# A nanobody against Spore-associated protein A

The starting design is a 123-residue nanobody (VHH) that sits across several strands and loops of Spore-associated protein A, from Actinomycetes.

Target sequence: MPKTLVRGTAAVAGLALTMAVGTPVPATAASYGGQCGSGYGVVNEASVNGGTVFLTYNNSNGRNCVVVVRTDPGSAVNMDAALKRSDSTSWDTDPGDWTEYAGPVYADAAGHCVDWGGVVGDEWVLRNGTNCG

Starting design: EVQLLESGGGEVQPGGSLRLSCAASGFTISDYSMSWYRQAPGKQREWVSTISSRGRTNYAESVKGRFTISRDNAKNTLYLQMSSLRAEDTAVYYCAKFESRRGRFSVTGDRYWGQGTLVTVKP

Predicted complex (target, then binder):
Amino acid sequence: MPKTLVRGTAAVAGLALTMAVGTPVPATAASYGGQCGSGYGVVNEASVNGGTVFLTYNNSNGRNCVVVVRTDPGSAVNMDAALKRSDSTSWDTDPGDWTEYAGPVYADAAGHCVDWGGVVGDEWVLRNGTNCG
Amino acid sequence: EVQLLESGGGEVQPGGSLRLSCAASGFTISDYSMSWYRQAPGKQREWVSTISSRGRTNYAESVKGRFTISRDNAKNTLYLQMSSLRAEDTAVYYCAKFESRRGRFSVTGDRYWGQGTLVTVKP
């Protein structure tokens, strides 16, 4: 399978002329949609090309969760979400072909820093040693 | 050595059902994201469905509600249950193993492919 991202760009000369109708084009960031489940709220985020990595936390159970959400859902592309405690050597990840989001992935990280990140397509973002509460 | 052997293809009437199998060897399928792709004559190979190492599934819009991906970890075998088949489902179906296992980061571009199994839905 080639490394082909969805290429929805038709020639756009006419597009510039008459776009009177429509939904606003999303600015660049996806919104968190609750994919980690009840009780998880966003505590950090990072941009990737084509999506947003959300770090969430659930105060009731002390767990972090990461999802990577595409800006524009479509045909499946390479995605991953990754999370671990900073003091662990063992990541939780969700590599695969996804249409909307990768993850959720979880770590029991209350009182610990986390390393977390993700990818849409071919460029990773990774944050280390954050959210140490 | 990674090997993927698809089977279960054949001819079927519209509205019929088929179950495709992909016997895997050289790796443990539950450690990886596994996918089905298909390629109709004269068209590019297109993604059909994925099951993650954790069991989360995803489907192309064109097959959602009609196809079910699953696996049997004891048999190291991936399945695609196809129902309500239509002429546009005619294609060679390929099993694909994502290169990165659970616990490792994905990289772009690489999957291991089987040889494919032909599904023909009669007019």

All structures and binding outcomes here are computed estimates, and none has been measured. Numbering runs sequentially along each chain, without an antibody scheme. Target residues are marked as such; all others are the binder's.

Ser35, Tyr37 and Arg111 converge on target Asp97. In CDR2, Arg54 and Arg56 form salt bridges with target Asp92 and Asp94, respectively. In CDR3, Phe98 rests against target Asn78, Pro95 and Gly96, and Phe105 against target Ala82 and Trp124. Each round starts from the best design so far and is compared with it, and only improvements are carried forward.

## Round 1

Problem: What does Phe98Tyr + Ser106Arg do to predicted affinity?

Solution: It lowers it sharply. Tyrosine adds a hydroxyl to the ring beside target Asn78, while a long, charged arginine replaces a serine whose backbone hydrogen-bonds to target Trp124. The variant has no reliable pose, and either replacement could be responsible.

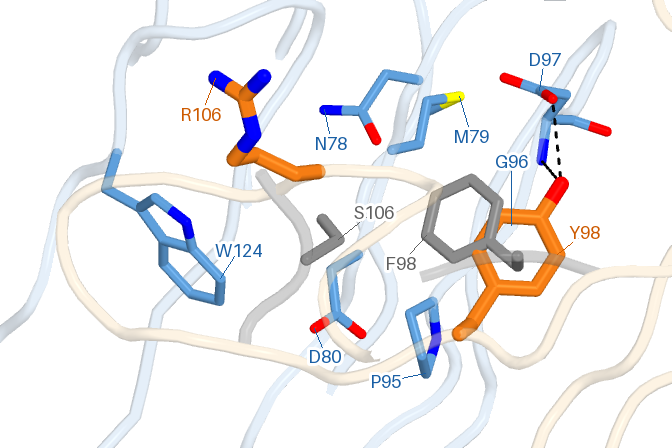
Phe98Tyr + Ser106Arg, with old side chains gray, new ones orange and target residues, including Asn78, Pro95 and Trp124, blue. Dashes in these pictures mark polar contacts in a single prediction; the discussion ignores those that don't recur across predictions.

## Round 2

Problem: Is Phe98Tyr + Arg101Pro predicted to make the binder stickier?

Solution: Yes, stickier, and both replacements are carried forward. Tyr98 keeps the ring's packing and adds a hydrogen bond to target Asn78. Pro101, like the arginine, only grazes target Thr93 and Pro95, but may stiffen CDR3. Phe105 trades target Trp124 for target Val119, and Arg104 loses a backbone hydrogen bond to target Thr93. Neither replacement earns sole credit, though Ser106Arg now looks the likelier culprit in round 1.

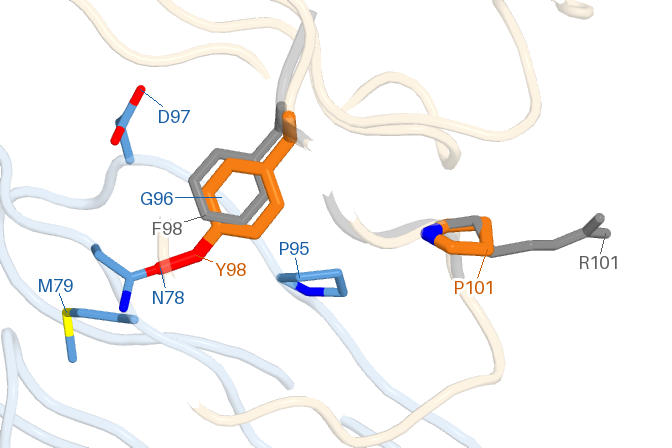
Phe98Tyr + Arg101Pro with target Asn78, Pro95 and Gly96.

## Round 3

Problem: Might Arg54Tyr + Phe105Ser + Arg111Glu weaken predicted binding?

Solution: Yes, greatly. Salt-bridge partners for target Asp92 and Asp97 disappear, along with the ring lying against target Trp91, Val119 and Leu126. Glu111 may also repel target Asp97, though the new contacts are uncertain.

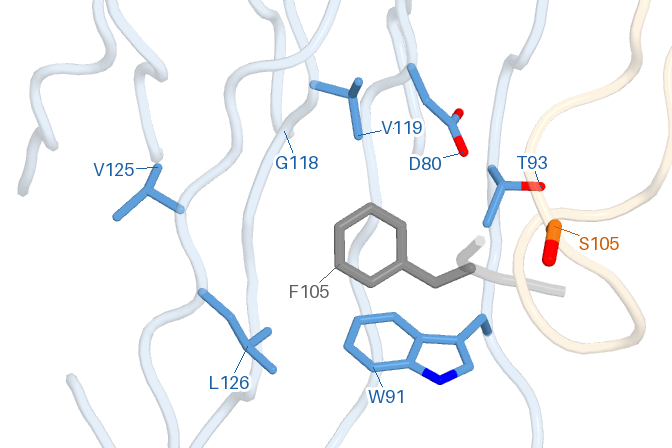
Phe105Ser, laid onto the earlier pose, with target Trp91, Val119 and Leu126.

## Round 4

Problem: What does Ser33Leu + Arg56Lys + Ser106Tyr do to computed affinity?

Solution: It lowers it steeply. Two serines at the fringe of the interface become bulky, and lysine replaces the arginine that pairs with target Asp94 and lies against target Trp98 and Tyr101. Crowding is plausible, but there is no dependable pose to show it.

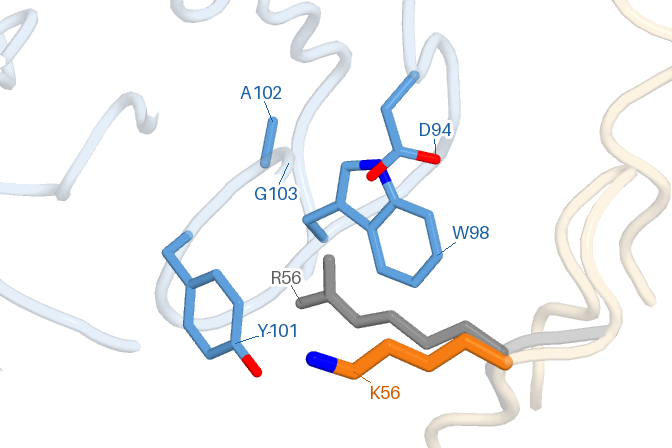
Arg56Lys, overlaid on the earlier pose, with target Asp94, Trp98 and Tyr101.

## Round 5

Problem: Does Ser35Val + Arg56Glu make the modelled binder stickier?

Solution: No, far less sticky. Valine lacks the hydroxyl that Ser35 offers target Asp97, and glutamate puts a negative charge where Arg56 meets target Asp94. Both seem ill suited to this acidic surface, although the variant cannot be placed reliably.

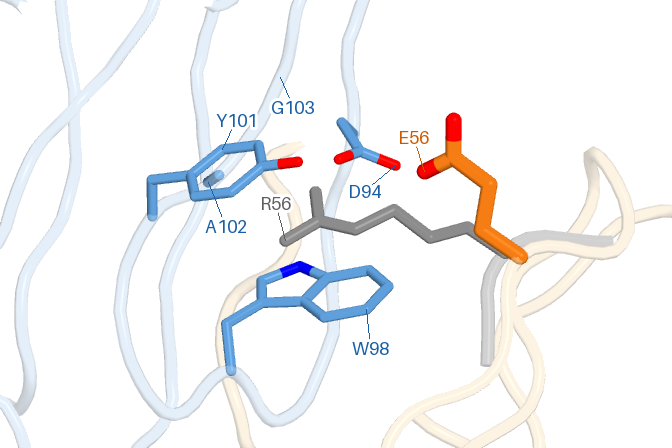
Arg56Glu, set on the earlier pose, with target Asp94, Trp98 and Tyr101.

## Round 6

Problem: Is Ser52Thr + Arg104Trp expected to give a weaker binder?

Solution: Yes, a much weaker one. Ser52 sits against target Trp98, where an extra methyl may not fit. Arg104 only brushes target Asp80 and Thr93, and a rigid indole could crowd the loop there. No trustworthy pose settles the matter.

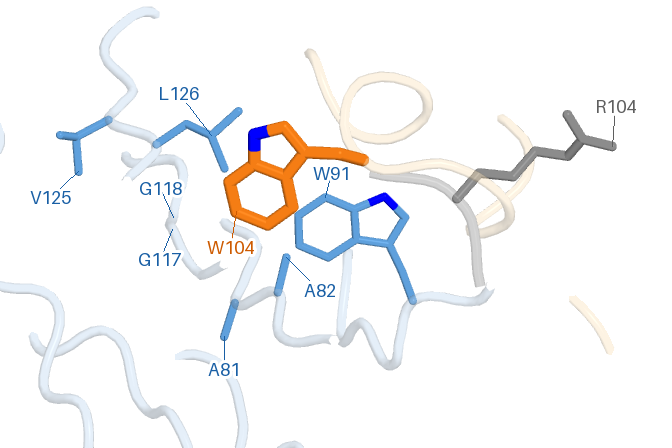
Arg104Trp, laid onto the earlier pose, with target Ala82, Trp91 and Leu126.

## Round 7

Problem: How does Ser52Ala + Ser100Gly + Arg102Ser affect predicted affinity?

Solution: It lowers it greatly. Position 52 loses its hydroxyl beside target Trp98, glycine may loosen CDR3 near target Pro95, and Arg102 gives up a salt bridge to target Asp92. The pose is uncertain, and these effects cannot be separated.

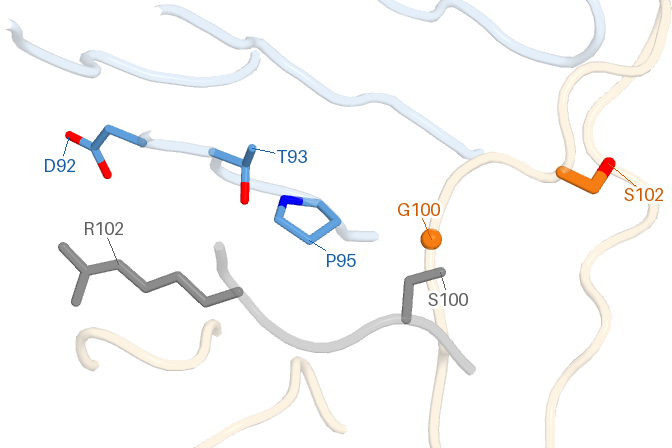
Ser100Gly + Arg102Ser, overlaid on the earlier pose, with target Asp92, Thr93 and Pro95.

## Round 8

Problem: Is the binder predicted to be stickier with Arg56Lys + Arg111Tyr?

Solution: No, far less sticky. Lys56 retains the arginine's contacts, while Tyr111 exchanges a salt bridge with target Asp97 for a hydrogen bond and packing. Ser35 also loses its bond to that aspartate, and packing shifts elsewhere. Poorer pairing with target Asp97 may contribute, but the contacts do not fully explain so large a drop.

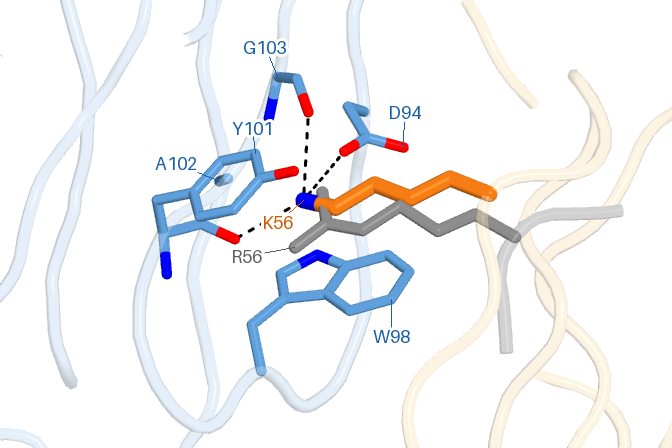
Arg56Lys with target Asp94, Trp98 and Tyr101.

## Round 9

Problem: Might Arg54Tyr + Arg111Tyr make computed binding weaker?

Solution: Yes, weaker. Salt bridges to target Asp92 and Asp97 become hydrogen bonds. Position 54 also releases the backbone of target Pro104, and Arg102 loses its bridge to target Asp92. Neutral tyrosines probably complement these acids less well than arginines do.

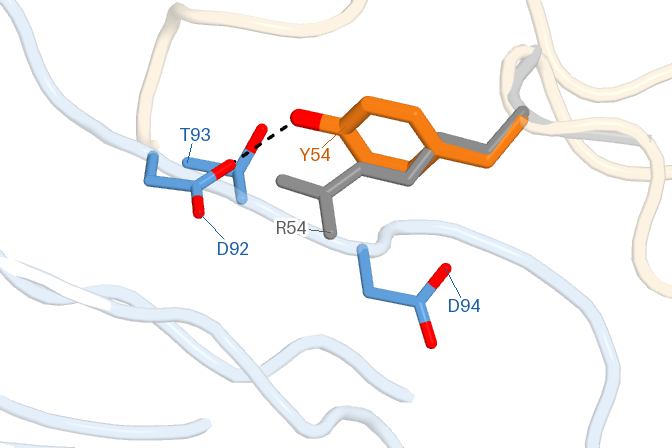
Arg54Tyr with target Asp92, Thr93 and Asp94, the old binder laid onto the new pose.

## Round 10

Problem: What does Ser52Val + Pro101Gln + Val107Met do to modelled affinity?

Solution: It lowers it sharply. Valine adds branching beside target Trp98, glutamine removes proline's backbone restraint, and methionine lengthens the side chain against target Trp124. No reliable pose emerges. Three replacements of Ser52 have now fared badly, though always alongside other changes.

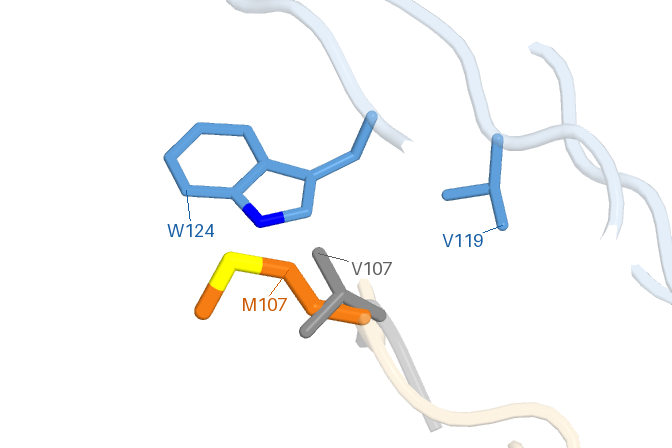
Val107Met with target Val119 and Trp124.

## Round 11

Problem: Does Phe105Gly + Gly109Thr give a stickier binder in the prediction?

Solution: No, a less sticky one. The ring's packing against target Ala82, Trp91, Val119 and Leu126 vanishes, and neither new residue holds a steady contact. The binder shifts, bringing Pro101 against target Trp91 and Trp124 while Ser35 and Asn58 lose hydrogen bonds. This suggests that Phe105 helps anchor the pose.

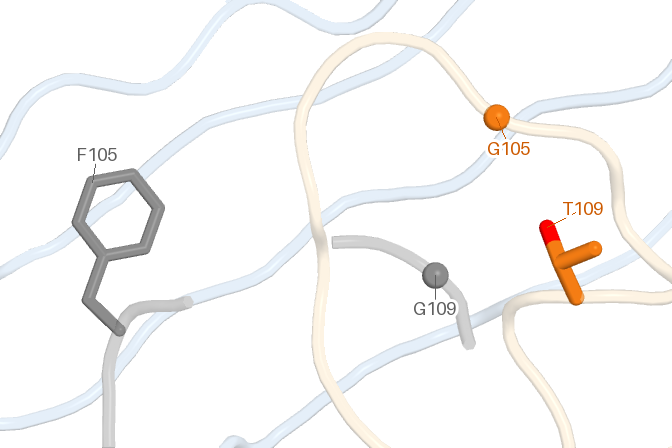
Phe105Gly + Gly109Thr, the old binder laid onto the new pose, with no target residue close enough to draw.

## Round 12

Problem: Would Tyr98Arg + Gly103Ser + Phe105Ile weaken predicted binding?

Solution: Yes, severely. Two aromatic rings leave the interface, one from target Pro95 and Gly96, the other from the hydrophobic patch around target Val119. Serine may also hinder the backbone shape that lets Gly103 hydrogen-bond to target Thr93. Where the new side chains settle is unclear.

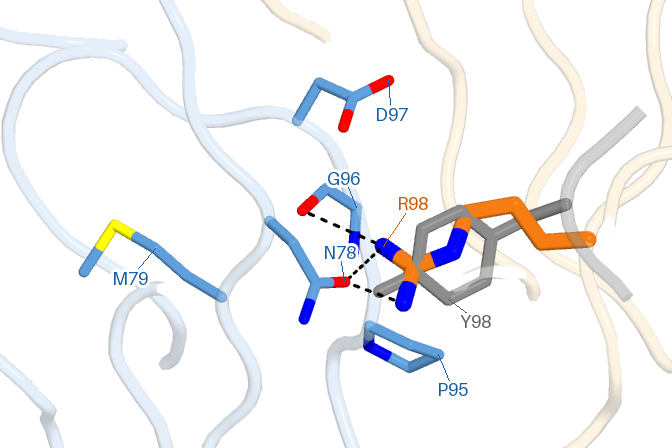
Tyr98Arg with target Asn78, Pro95 and Asp97.

## Round 13

Problem: What happens to computed affinity with Tyr98Asp + Gly103Thr?

Solution: It falls steeply. Aspartate removes the ring from target Pro95 and Gly96 and may repel target Asp97. Branched threonine could strain the loop where Gly103 meets target Thr93. Without a credible pose, both remain inferences.

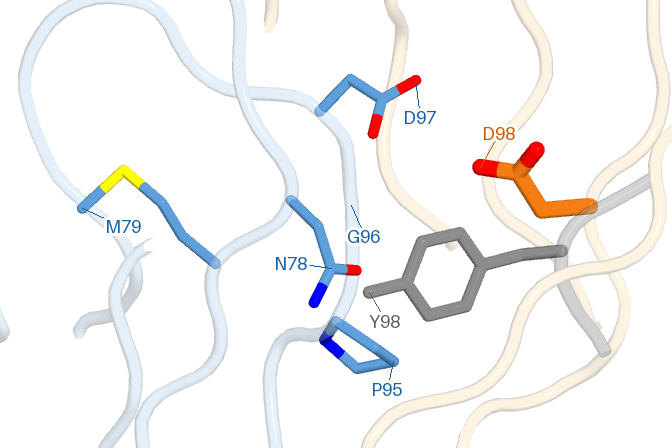
Tyr98Asp with target Asn78, Pro95 and Asp97.

## Round 14

Problem: Is Arg56Asn + Val107Met expected to make the binder stickier?

Solution: No, less sticky. Asn56 loses the salt bridge to target Asp94, the packing against target Trp98 and Tyr101, and the backbone hydrogen bonds to target Tyr101 and Gly103. Arg54 also releases target Pro104. Met107 still meets target Trp124, so the shortened side chain at 56 is the likelier cause.

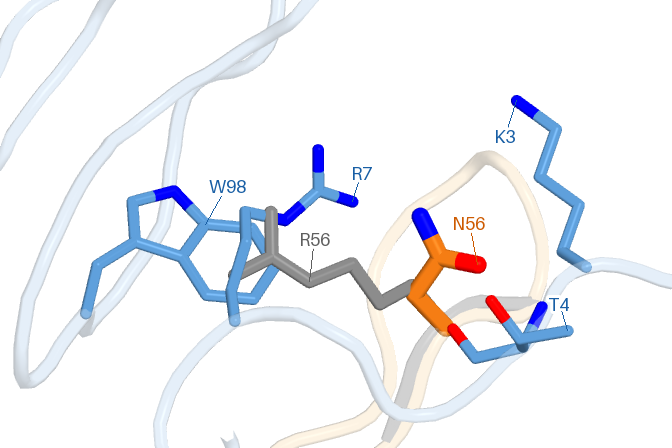
Arg56Asn with target Lys3, Thr4, Arg7 and Trp98, the old binder laid onto the new pose.

## Round 15

Problem: Might Ser33Asp + Asn58Gln + Phe105Tyr weaken modelled binding?

Solution: Yes, by a wide margin. Aspartate brings negative charge near target Asp97, glutamine may overreach the hydrogen bond from Asn58 to target Thr99, and tyrosine adds a hydroxyl at a largely hydrophobic patch. The pose is unreliable, and any of these could matter.

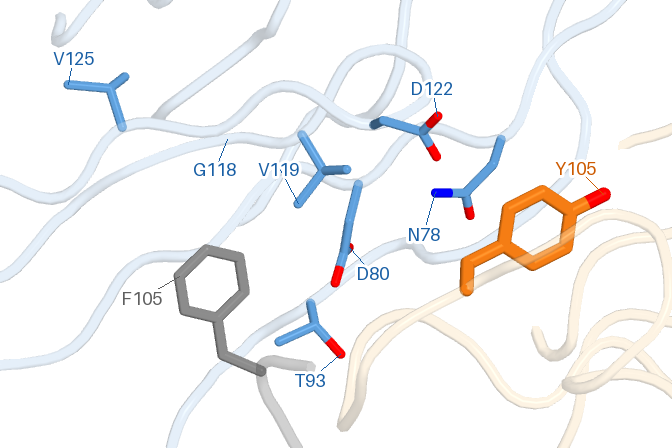
Phe105Tyr, set on the earlier pose, with target Asp80, Gly118 and Val119.

## Round 16

Problem: What does Tyr98Phe + Arg102Ser + Arg104Thr do to predicted affinity?

Solution: It raises it greatly, and all three replacements are carried forward. Phe98 lets go of target Asn78 and lies against target Pro95, Gly96 and Asp97. Ser102 loses the salt bridge to target Asp92 and, like Thr104, touches the target only lightly. Elsewhere, Thr50 gains a hydrogen bond to target Asp97, and Arg54 a salt bridge to target Asp94.

Removing two long, charged side chains may let the binder seat better, but no replacement is isolated. Evidently neither the Tyr98 hydroxyl nor the Arg102 bridge is essential.

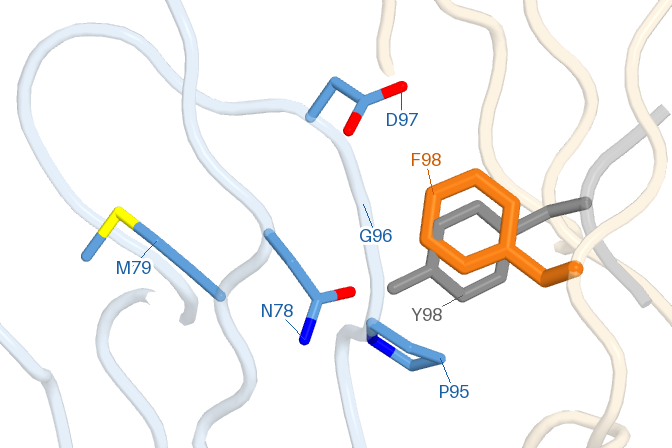
Tyr98Phe with target Asn78, Pro95, Gly96 and Asp97.

## Round 17

Problem: Does Asn58Leu + Ser102Val + Arg111Tyr make the modelled binder stickier?

Solution: No, far less sticky. Leucine's side chain cannot hydrogen-bond to target Thr99, and tyrosine cannot form a salt bridge with target Asp97. Valine replaces a serine that makes little contact. The lost polar pairings are plausible causes, though no firm pose confirms this.

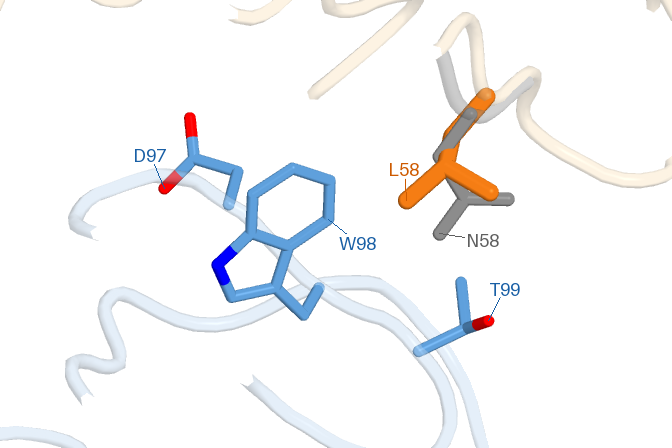
Asn58Leu, laid onto the earlier pose, with target Asp97, Trp98 and Thr99.

## The best design and what this target wants

The highest-ranked variant comes from round 16: EVQLLESGGGEVQPGGSLRLSCAASGFTISDYSMSWYRQAPGKQREWVSTISSRGRTNYAESVKGRFTISRDNAKNTLYLQMSSLRAEDTAVYYCAKFESPSGTFSVTGDRYWGQGTLVTVKP

It differs from the start by Arg101Pro + Arg102Ser + Arg104Thr and is predicted to bind far better, with a confidently modelled interface.

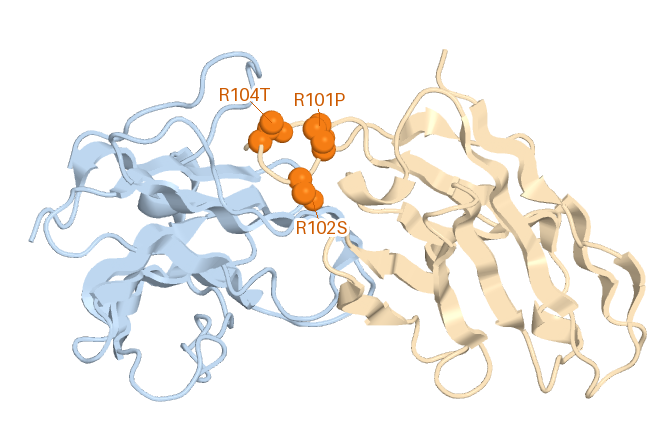
The final complex, with the target pale blue, the binder pale orange and side chains that differ from the start as orange spheres.

Because replacements always come in groups, preferences at single positions are inferred. The predictions favor arginines facing the target's acids: Arg54 and Arg56 at target Asp94, and Arg111 at target Asp97, supported by the hydroxyls of Ser35, Tyr37 and Thr50. They also favor a small serine at 52 against target Trp98, and asparagine at 58 to hydrogen-bond with target Thr99.

In CDR3, they favor an aromatic ring at 98 over target Pro95 and Gly96, glycine at 103, and phenylalanine at 105 on the hydrophobic patch around target Trp91, Val119 and Leu126. Positions 101, 102 and 104 do well with compact, neutral residues, so positive charge does not help everywhere.

The predictions argue against placing acids near target Asp94 or Asp97, replacing the arginines that pair with them, removing either aromatic anchor, or adding bulk at Ser52 and Ser106.